# Substitutions in a nanobody modelled against GlcNAc-PI de-N-acetylase

The nanobody covers a surface of a Bacillales GlcNAc-PI de-N-acetylase formed by the ends of two helices, the loops that follow them and the N-terminal segment. Glycines leave much of the backbone here accessible, among a few hydrophobic and charged side chains.

Target sequence: MLNAGNERILIIAPHSDDEVLGCGGLIERACGLGNQVKVVIAALGDTTFIHSGMKVTADIRKKELSDALSFLGCEDYEVMFEDKEGILDTIPQKQLVSKIDDILMNFKPSMVFIPYPSFHQDHKALFHACMASLRPQPHQNYKLIAMYEYPLIVWQYPRINNAGELFLDLSEKIEMKVKAMKMHVSQIRESQHLISPESIKKWAEKRGMENGCKYAEKYYILRAQLF

Starting nanobody: EVQLVESGGGLVQPGGSLRLSCAASGVTSSTYLVGWFRQAPGKGREFVATHIELPSGERTNYADSVKGRFTISRDNAGNSVYLQMNSLRAEDTAVYYCLFRVRSRRYPTGYYNYWGQGTQVTVSS

Structure prediction before any mutation:
């Protein structure tokens, strides 16, 4: 699927770190195989953690994003909205769809990876906008449209039925994904947290067992075409 | 404007070695990725080796089938890429293509992809 090095892969993420949590293995593998990868972050702004009061600026978040992507072999990213983190649901859906349509038209991806929806308002709003933008139309050439996951978002959200399963074997590369997660320094969680570096490695091990390998990244197929 | 010239292919016995070269001229921007791909008769094109240059440093990747036998390298000027192929096997028989992915100065988030015309490698006793 990726071995010809001719795929154009678009990853759409609600916030910076979601691209590594859900697709860090994919980004590293696809870039290493000579494919072109673009990452879109829907919202990136200043963040204040409610319990600690600690503020993380958008500039810090952008630096972490750039470092993590560069480590994975990707330098092509863009941010849709600044200062809209946590409030994407307040933006008219038409505006979200229009920005995604422009990205699709300009990048012309062959494969699109969107977030599995969650109860977080930004994840839900972005998922619906992506689905609207990716509606079937004449002359589309998407080989694959899939949702990516990680424990925090799929654990609590109702299961989307009729999605196929897709696995990427990470047995040789899991440490690259873990290291990329640690480059989102401001987002590192304690070891028992569901999205800590340790927990993501455990999750990848569980997904590997489902695919007969030691570690895997899992996606859910929404639409795929054979050629 | 940009031209890629591949060389170094040919006929070799199993266990032998070849060195492929790809020389680029007319490249005026920095290069993001250089790589080698191959296509055997009746098969699709497949990845062999890539070298990615980023501010974080360089990355080299190899297909499992060639790991330990093939080495990708680049000259200091960045205008040539090489593939040293050792311990060649019959299954390495293919047309080998080089790729230069060059950063666009016109489109800050874009690349120009340049492919060589291909050079034949035949491994036969």
């Amino acid at each position: 699927m990726l071995n010809a090095g001719n795929e154009r892969i678009l990853i759409i993420a609600p916030h910076s770190d979601d691209e590594v949590l859900g697709c860090g293995g994919l980004i590293e593998r696809a870039c290493g195989l000579g494919n072109q990868v673009k990452v879109v972050i829907a919202a990136l702004g200043d963040t204040t953690f409610i319990h600690s009061g600690m503020k993380v600026t958008a500039d810090i978040r952008k630096k972490e994003l750039s470092d993590a992507l560069s480590f994975l072999g990707c330098e092509d990213y863009e941010v849709m909205f600044e200062d809209k983190e946590g409030i994407l649901d307040t933006i008219p859906q038409k505006q979200l769809v229009s920005k995604i349509d422009d990205i699709l038209m300009n990048f012309k991806p062959s494969m699109v990876f969107i977030p599995y929806p969650s109860f977080h308002q930004d994840h839900k709003a972005l998922f619906h906008a992506c689905m609207a933008s990716l509606r079937p139309q004449p002359h589309q050439n998407y080989k694959l449209i899939a949702m990516y996951e990680y424990p925090l978002i799929v654990w609590q959200y109702p299961r989307i039925n009729n999605a196929g399963e897709l696995f990427l074997d990470l047995s040789e590369k899991i440490e690259m994904k873990v290291k990329a997660m640690k480059m989102h320094v401001s987002q590192i969680r304690e070891s028992q947290h569901l999205i800590s570096p340790e927990s993501i490695k455990k999750w990848a091990e569980k997904r590997g067992m489902e695919n007969g390998c030691k570690y895997a990244e899992k996606y859910y197929i929404l639409r795929a075409q054979l050629f | 404007e940009v031209q890629l010239v591949e060389s170094g292919g040919g006929l070799v016995q199993p266990g032998g070695s070849l060195r492929l070269s790809c020389a680029a001229s007319g490249v005026t921007s920095s290069t993001y990725l250089v790589g080698w791909f191959r296509q055997a008769p009746g098969k699709g094109r497949e990845f062999v080796a890539t070298h990615i240059e980023l501010p974080s440093g360089e990355r080299t990747n190899y297909a499992d089938s060639v790991k330990g036998r093939f080495t990708i390298s680049r000259d200091n000027a960045g205008n040539s890429v090489y593939l040293q192929m050792n311990s060649l096997r019959a299954e390495d028989t293919a047309v080998y293509y080089c790729l230069f992915r060059v950063r666009s100065r016109r489109y800050p988030t874009g690349y120009y992809n340049y492919w060589g015309q291909g050079t034949q490698v035949t491994v036969s006793s």

All structures, and all gains, losses and ties described here, are computed rather than measured. Numbering is sequential along each chain and follows no antibody scheme. Residues belong to the nanobody unless assigned to the target, and the parent is the best design at each stage.

Initially, framework residues Phe37, Arg45 and Phe47 meet the target's N-terminal segment. CDR2 lies across the helix ends near target Gly32 and Ser70, while CDR3 reaches target Gly34, Gln36 and Glu75.

## 1. Ser56Gln + Gly57Val + Gly110Ala

The modelled interaction gets stronger, and this mutant becomes the parent. Ser56 only hydrogen-bonds to target Ser70, whereas the longer Gln56 bonds to target Asp67, keeps a backbone hydrogen bond with Ser70 and packs against both, as well as target Phe71 and Met183. Val57 adds a nonpolar contact with target Phe71. Arg59 stops packing on that ring and forms a salt bridge with target Glu28, although near the like charge of target Lys173. Position 110 makes no lasting contact, so the gain probably comes from CDR2.

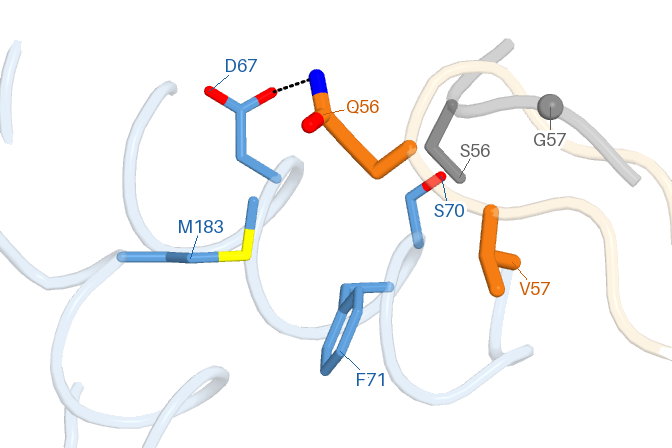
Ser56Gln and Gly57Val, with old side chains gray and new ones orange, beside target Asp67, Ser70, Phe71 and Met183 in blue. The close-ups each come from a single predicted structure, whose polar contacts are dashed; the text follows the consensus of the predictions, so the two can differ.

## 2. Thr50Glu + Pro55Phe + Arg59Lys + Asn113Glu

These substitutions greatly weaken the modelled interaction, and the parent stays. The mutant cannot be placed reliably, so its contacts are unknown. In the parent, Thr50 hydrogen-bonds to the backbone of target Gly32, and Arg59 links target Glu28 with the Phe71 backbone. Glutamate may fit the first site poorly, and lysine may be unable to make both of arginine's links.

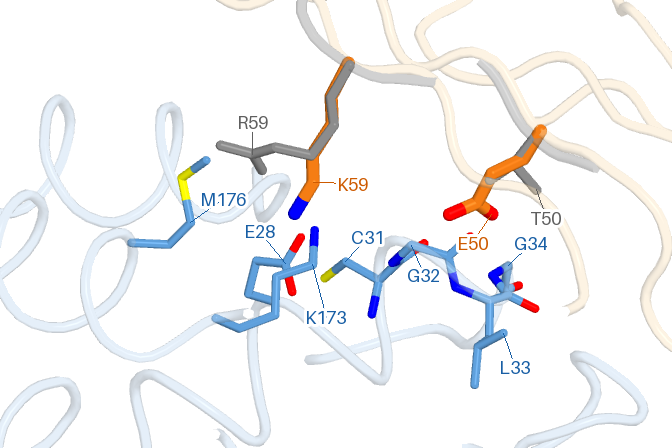
Arg59Lys and Thr50Glu, laid onto the parent's pose, near target Glu28, Gly32, Lys173 and Met176.

## 3. Thr31Ile + Leu54Ser + Arg103Lys

The predicted interaction is weaker, so the mutant is set aside. Leu54 packs against target Ser70, Gly73 and Glu75, while Ser54 contacts only the first, adding hydrogen bonds to it. Lys103 loses the salt bridge that Arg103 makes with target Glu75, and position 31 stays out of contact. Either the lost packing or the lost charge pair could be responsible.

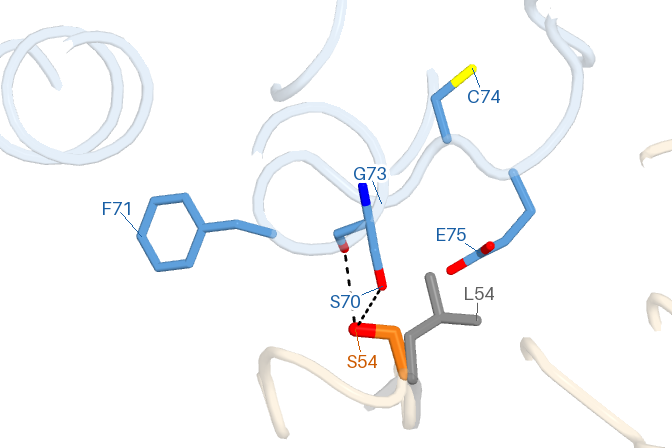
Leu54Ser beside target Ser70, Gly73 and Glu75.

## 4. Leu54Asn + Arg101Tyr + Arg103Gln

A much weaker modelled interaction leaves the parent in place. No dependable pose emerges. The replaced residues supply packing at position 54, hydrogen bonds from Arg101 to the backbone of target Gly34 and Asn35, and the Arg103 salt bridge with target Glu75. Disturbing all three sites probably removes too much support.

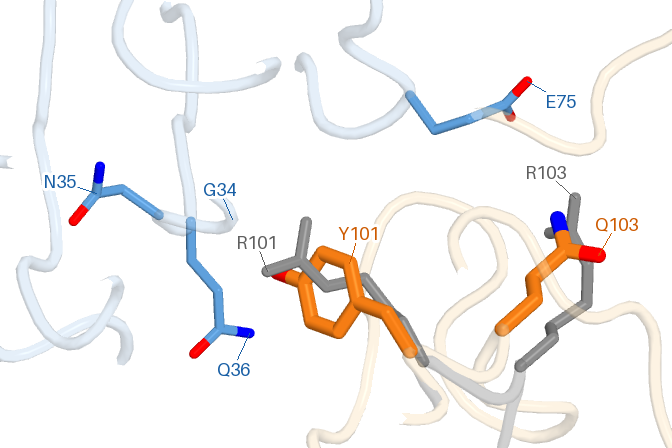
Arg101Tyr and Arg103Gln, superimposed on the parent's pose, with target Gly34, Asn35, Gln36 and Glu75.

## 5. Ser104Val + Tyr112Glu

This pair strengthens the modelled interaction and is carried forward. Tyr112 has no stable partner, but Glu112 forms a salt bridge with target Arg8. Elsewhere, Asn113 gains a hydrogen bond to the backbone of target Gly34, and Ile52 packs against target Cys31. Position 104 stays off the interface, making the new charge pair the likelier cause.

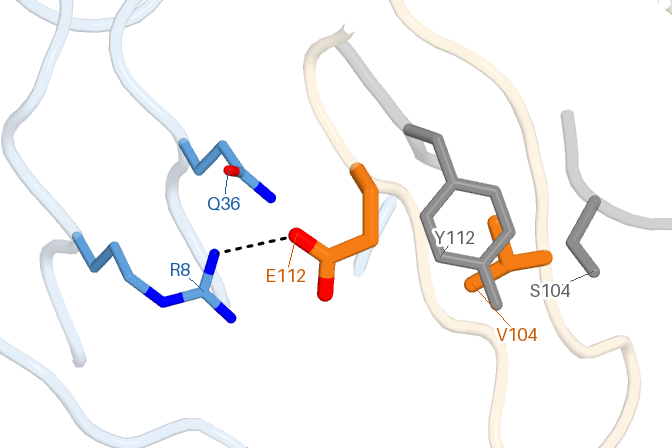
Tyr112Glu and Ser104Val, shown with target Arg8 and Gln36.

## 6. Tyr32Phe + Leu54Glu + Tyr111Phe + Glu112Asp

The modelled interaction becomes far weaker, and none of these substitutions is kept. The mutant's placement is uncertain. In the parent, Tyr32, Leu54 and Tyr111 all rest against target Glu75, so a glutamate at position 54 could be repelled. The shorter Asp112 might also struggle to reach target Arg8.

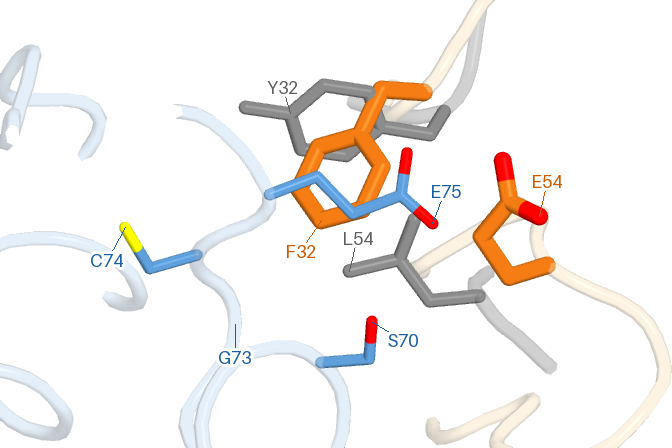
Leu54Glu and Tyr32Phe near target Ser70, Gly73 and Glu75.

## 7. Leu54Thr + Gln56Arg + Arg59Ile + Thr109Tyr

Predicted binding weakens sharply, and the parent is retained. Thr54 hydrogen-bonds to target Ser70 while preserving leucine's packing, Arg56 forms a salt bridge with target Asp67, and Tyr109 gains a backbone hydrogen bond with target Lys38. Ile59, however, loses arginine's contacts with target Glu28, Phe71 and Met176. That loss plausibly outweighs the additions.

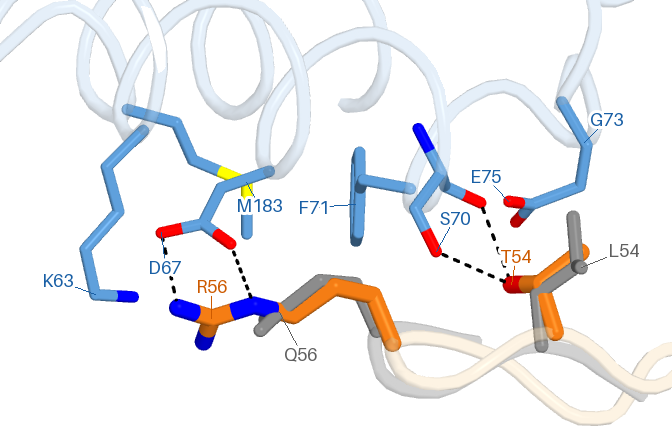
Gln56Arg and Leu54Thr with target Asp67, Ser70, Phe71 and Glu75.

## 8. Tyr32Leu + Leu54Ser + Glu58Ile + Arg101Lys

The modelled interaction is stronger, and all four substitutions pass into the new parent. Leu32 still packs against target Glu75, and Ser54 trades packing for hydrogen bonds to the side chain and backbone of target Ser70. Lys101 keeps the bonds to the backbone of target Gly34 and Asn35 but no longer packs against target Gln36, which now hydrogen-bonds with Glu112. Position 58 makes no persistent contact. Leu54Ser also occurs in mutant 3, with the opposite outcome, so the serine cannot be given sole credit.

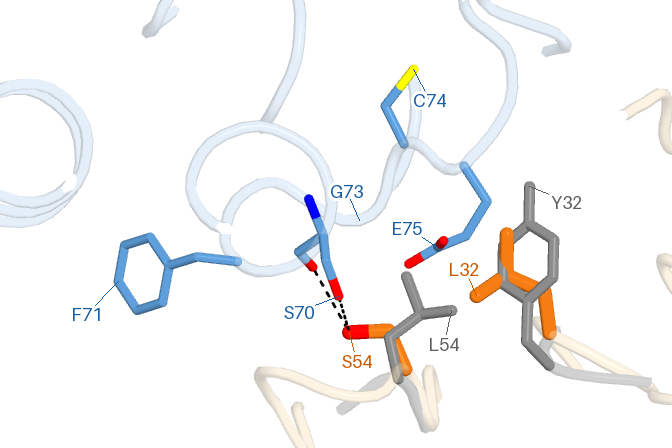
Leu54Ser and Tyr32Leu beside target Ser70, Gly73 and Glu75.

## 9. Leu32Val + Arg59Leu

Together these make the modelled interaction much weaker, and both are dropped. There is no trustworthy pose to inspect. Valine shortens a side chain that rests on target Glu75, but the greater loss is probably at position 59, where leucine can neither pair with target Glu28 nor donate a side-chain hydrogen bond to the target backbone.

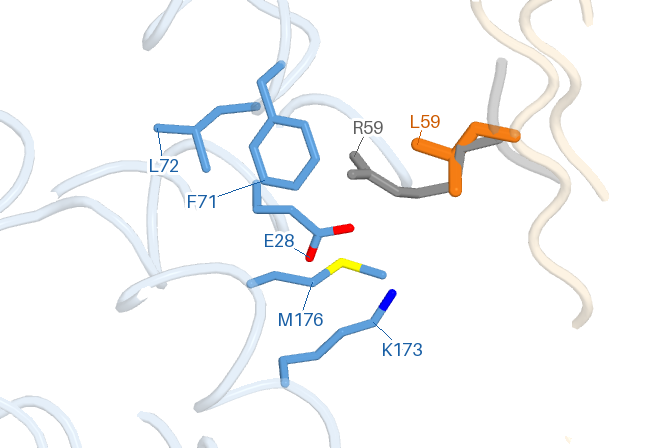
Arg59Leu, laid onto the parent's pose, near target Glu28, Phe71, Lys173 and Met176.

## 10. Leu32Thr + Arg59Thr

The parent stays, because the modelled interaction weakens. Thr32 maintains the packing against target Glu75, whereas the short Thr59 reaches none of arginine's partners. Lys101 also loses its hydrogen bond to target Gly34. New contacts from Thr109 to target Lys38 and from Tyr111 to target Asp76 apparently do not compensate.

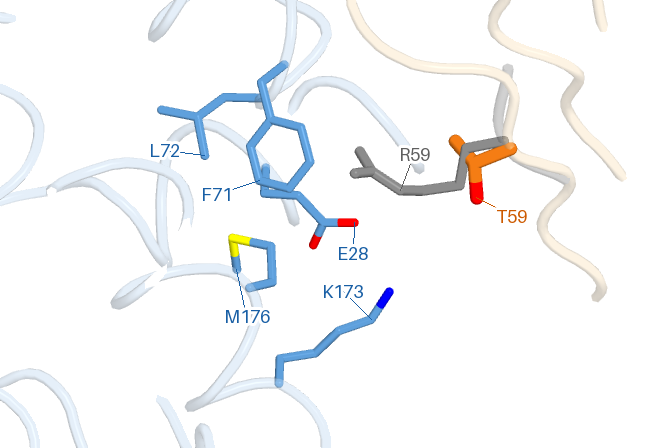
Arg59Thr with target Glu28, Phe71, Lys173 and Met176.

## 11. Arg59Phe + Asn113Arg

This mutant is predicted to interact far more weakly and is discarded. Its contacts cannot be assigned with confidence. Phenylalanine lacks the charge that pairs Arg59 with target Glu28. The parent's compact Asn113 hydrogen-bonds to the backbone of target Gly5 and Gly34, an arrangement that a long arginine may not reproduce.

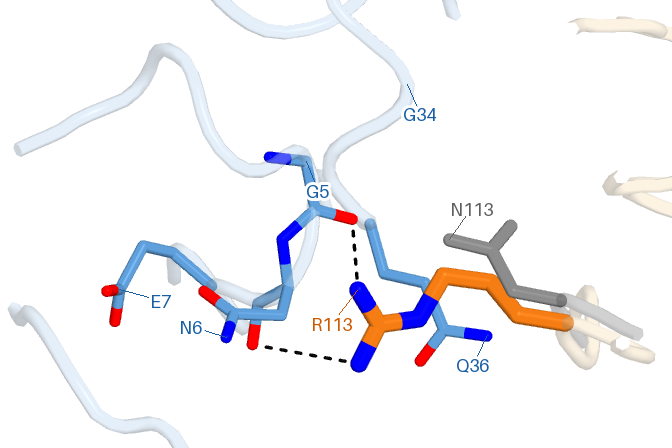
Asn113Arg near target Gly5, Gly34 and Gln36.

## 12. Ser54Thr + Lys101Thr + Thr109Lys + Asn113Leu

The modelled interaction weakens greatly, leaving the parent unchanged. Thr54 keeps the hydrogen bonds to target Ser70 and adds packing, and Lys109 gains a salt bridge with target Glu75. However, Thr101 and Leu113 give up the bonds to the target backbone at Gly5, Gly34 and Asn35, and Glu112 loses target Arg8 and Gln36. This polar network in CDR3 seems to matter more than the added contacts.

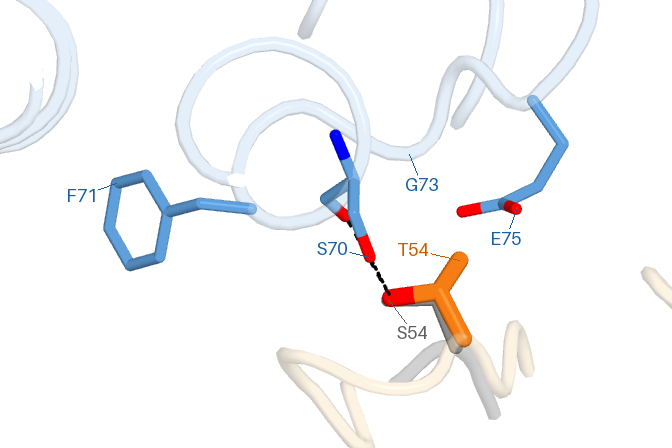
Ser54Thr beside target Ser70, Phe71, Gly73 and Glu75.

## 13. Val57Leu + Arg59Trp + Pro108Lys

The result is a far weaker modelled interaction, and the mutant is not kept. Leu57 packs against target Phe71 as valine does, and position 108 remains peripheral. Trp59 only grazes target Lys173 and loses arginine's salt bridge, hydrogen bond and packing, suggesting that bulk alone is insufficient here.

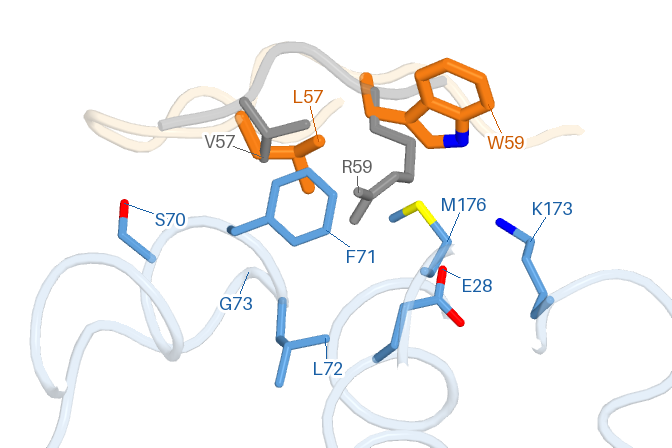
Arg59Trp and Val57Leu with target Glu28, Phe71, Lys173 and Met176.

## 14. Leu32Val + Lys101Gln + Ala110Ser

The modelled interaction is essentially unchanged, and the parent remains. Val32 still packs against target Glu75, and Ser110, like alanine, only brushes target Asp76. Gln101 keeps the bond to the backbone of target Asn35 but not Gly34, a loss perhaps offset by new contacts from Ile52, Ser54 and Thr109. The tolerance of Leu32Val here points to Arg59Leu as the main liability in mutant 9.

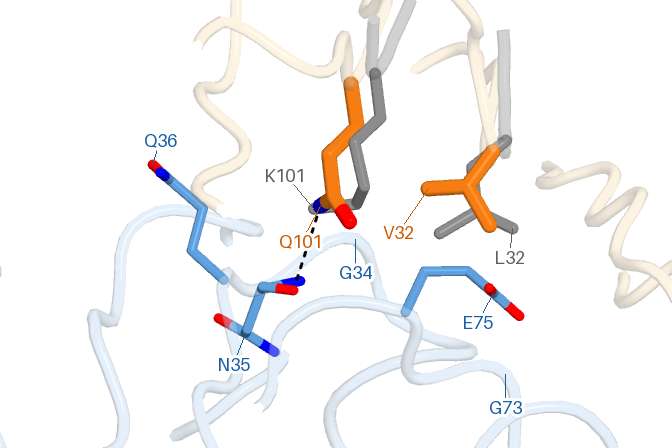
Lys101Gln and Leu32Val near target Gly34, Asn35, Gln36 and Glu75.

## 15. Leu32Asp + Leu33His + Arg59Glu + Lys101Thr

Modelled binding is much weaker than in the parent, which is retained. Without a reliable pose, explanations rest on the old contacts. Asp32 and Glu59 would bring negative charges toward target Glu75 and Glu28, respectively. The other two substitutions replace residues that pack against and hydrogen-bond to target Gly34.

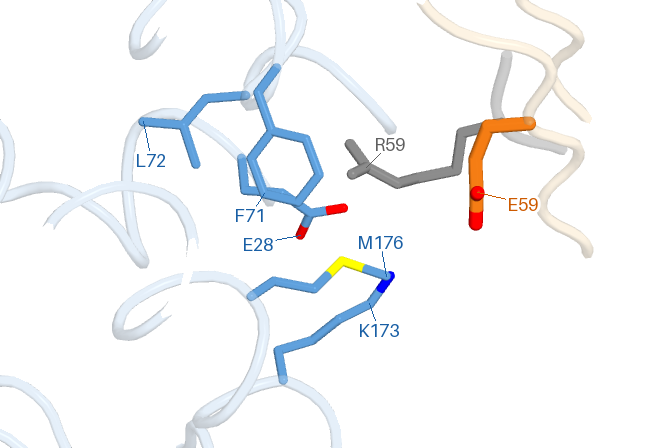
Arg59Glu, superimposed on the parent's pose, with target Glu28, Phe71, Lys173 and Met176.

## 16. Thr50Gly + Pro55Arg + Lys101Arg

The modelled interaction gets weaker, and the substitutions are not adopted. Where Pro55 makes only glancing contact, Arg55 forms salt bridges with target Asp67 and Glu75 and hydrogen bonds with target Ser66. Arg101 keeps lysine's hydrogen bonds and adds packing. Gly50, however, loses threonine's hydrogen bond and packing with target Gly32. The contacts alone do not explain the net loss, although glycine may loosen CDR2 and surface salt bridges often contribute little.

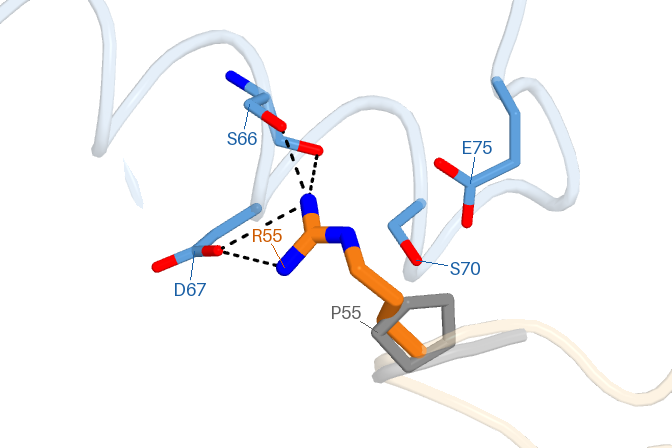
Pro55Arg with target Ser66, Asp67, Ser70 and Glu75.

## 17. Leu33Phe + Arg59His + Leu99Tyr

A large drop in modelled interaction strength leaves the parent standing. No pose is predicted with confidence. Histidine is shorter than arginine and mostly uncharged, so it is unlikely to preserve the salt bridge with target Glu28. The two larger aromatic residues might also crowd target Gly34, which Leu33 packs against and Leu99 lightly touches.

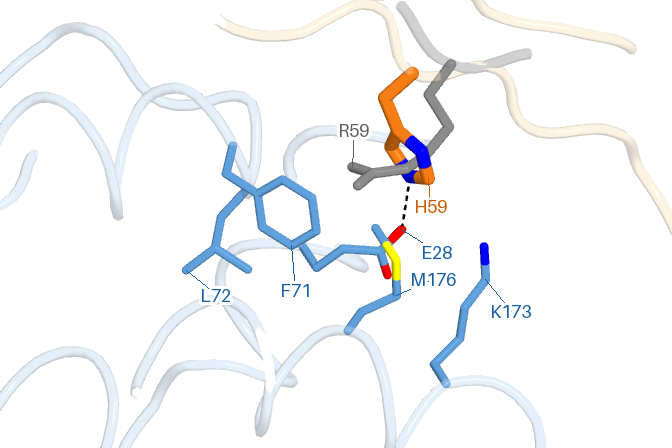
Arg59His near target Glu28, Phe71, Lys173 and Met176.

## The best design and what the predictions favor

Mutant 8 is the best design overall, with a confidently predicted interface and a much stronger modelled interaction than the starting nanobody. It carries Tyr32Leu + Leu54Ser + Ser56Gln + Gly57Val + Glu58Ile + Arg101Lys + Ser104Val + Gly110Ala + Tyr112Glu.

Final nanobody: EVQLVESGGGLVQPGGSLRLSCAASGVTSSTLLVGWFRQAPGKGREFVATHIESPQVIRTNYADSVKGRFTISRDNAGNSVYLQMNSLRAEDTAVYYCLFKVRVRRYPTAYENYWGQGTQVTVSS

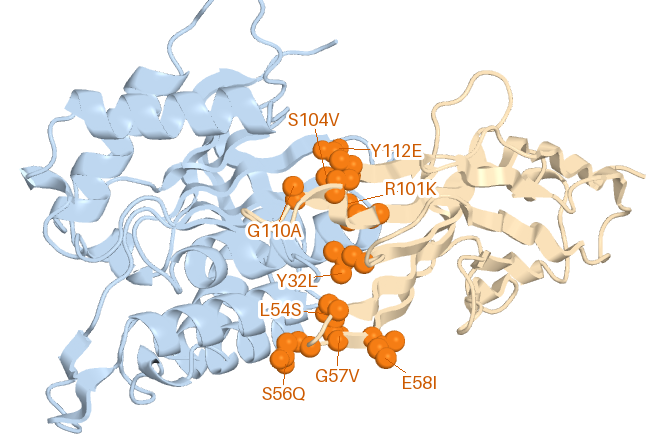
The final complex, with the target pale blue, the nanobody pale orange and side chains that differ from the start as orange spheres.

The predictions most consistently favor arginine at position 59, where one long, charged side chain reaches target Glu28, the Phe71 backbone and Met176. Every mutant that replaces it, even with lysine, has a weaker modelled interaction, although none changes it alone. Nearby, they favor Gln56 and a nonpolar residue at 57 around target Asp67 and Phe71, and Thr50 against target Gly32. Position 54 accommodates either leucine packing or serine hydrogen bonds at target Ser70.

In CDR3, the favored side chains are hydrogen-bond donors at 101 and 113 that reach the target backbone around Gly34, and glutamate at 112 opposite target Arg8. In CDR1, position 32 accepts several uncharged side chains against target Glu75. The framework contacts with the target's N-terminal segment persist, but their importance is untested.

The predictions disfavor combinations that place acidic residues beside target Glu28 or Glu75, or that strip away hydrogen bonds to the target's exposed backbone. In these models, a new salt bridge elsewhere does not make up for losing Arg59 or the polar network of CDR3.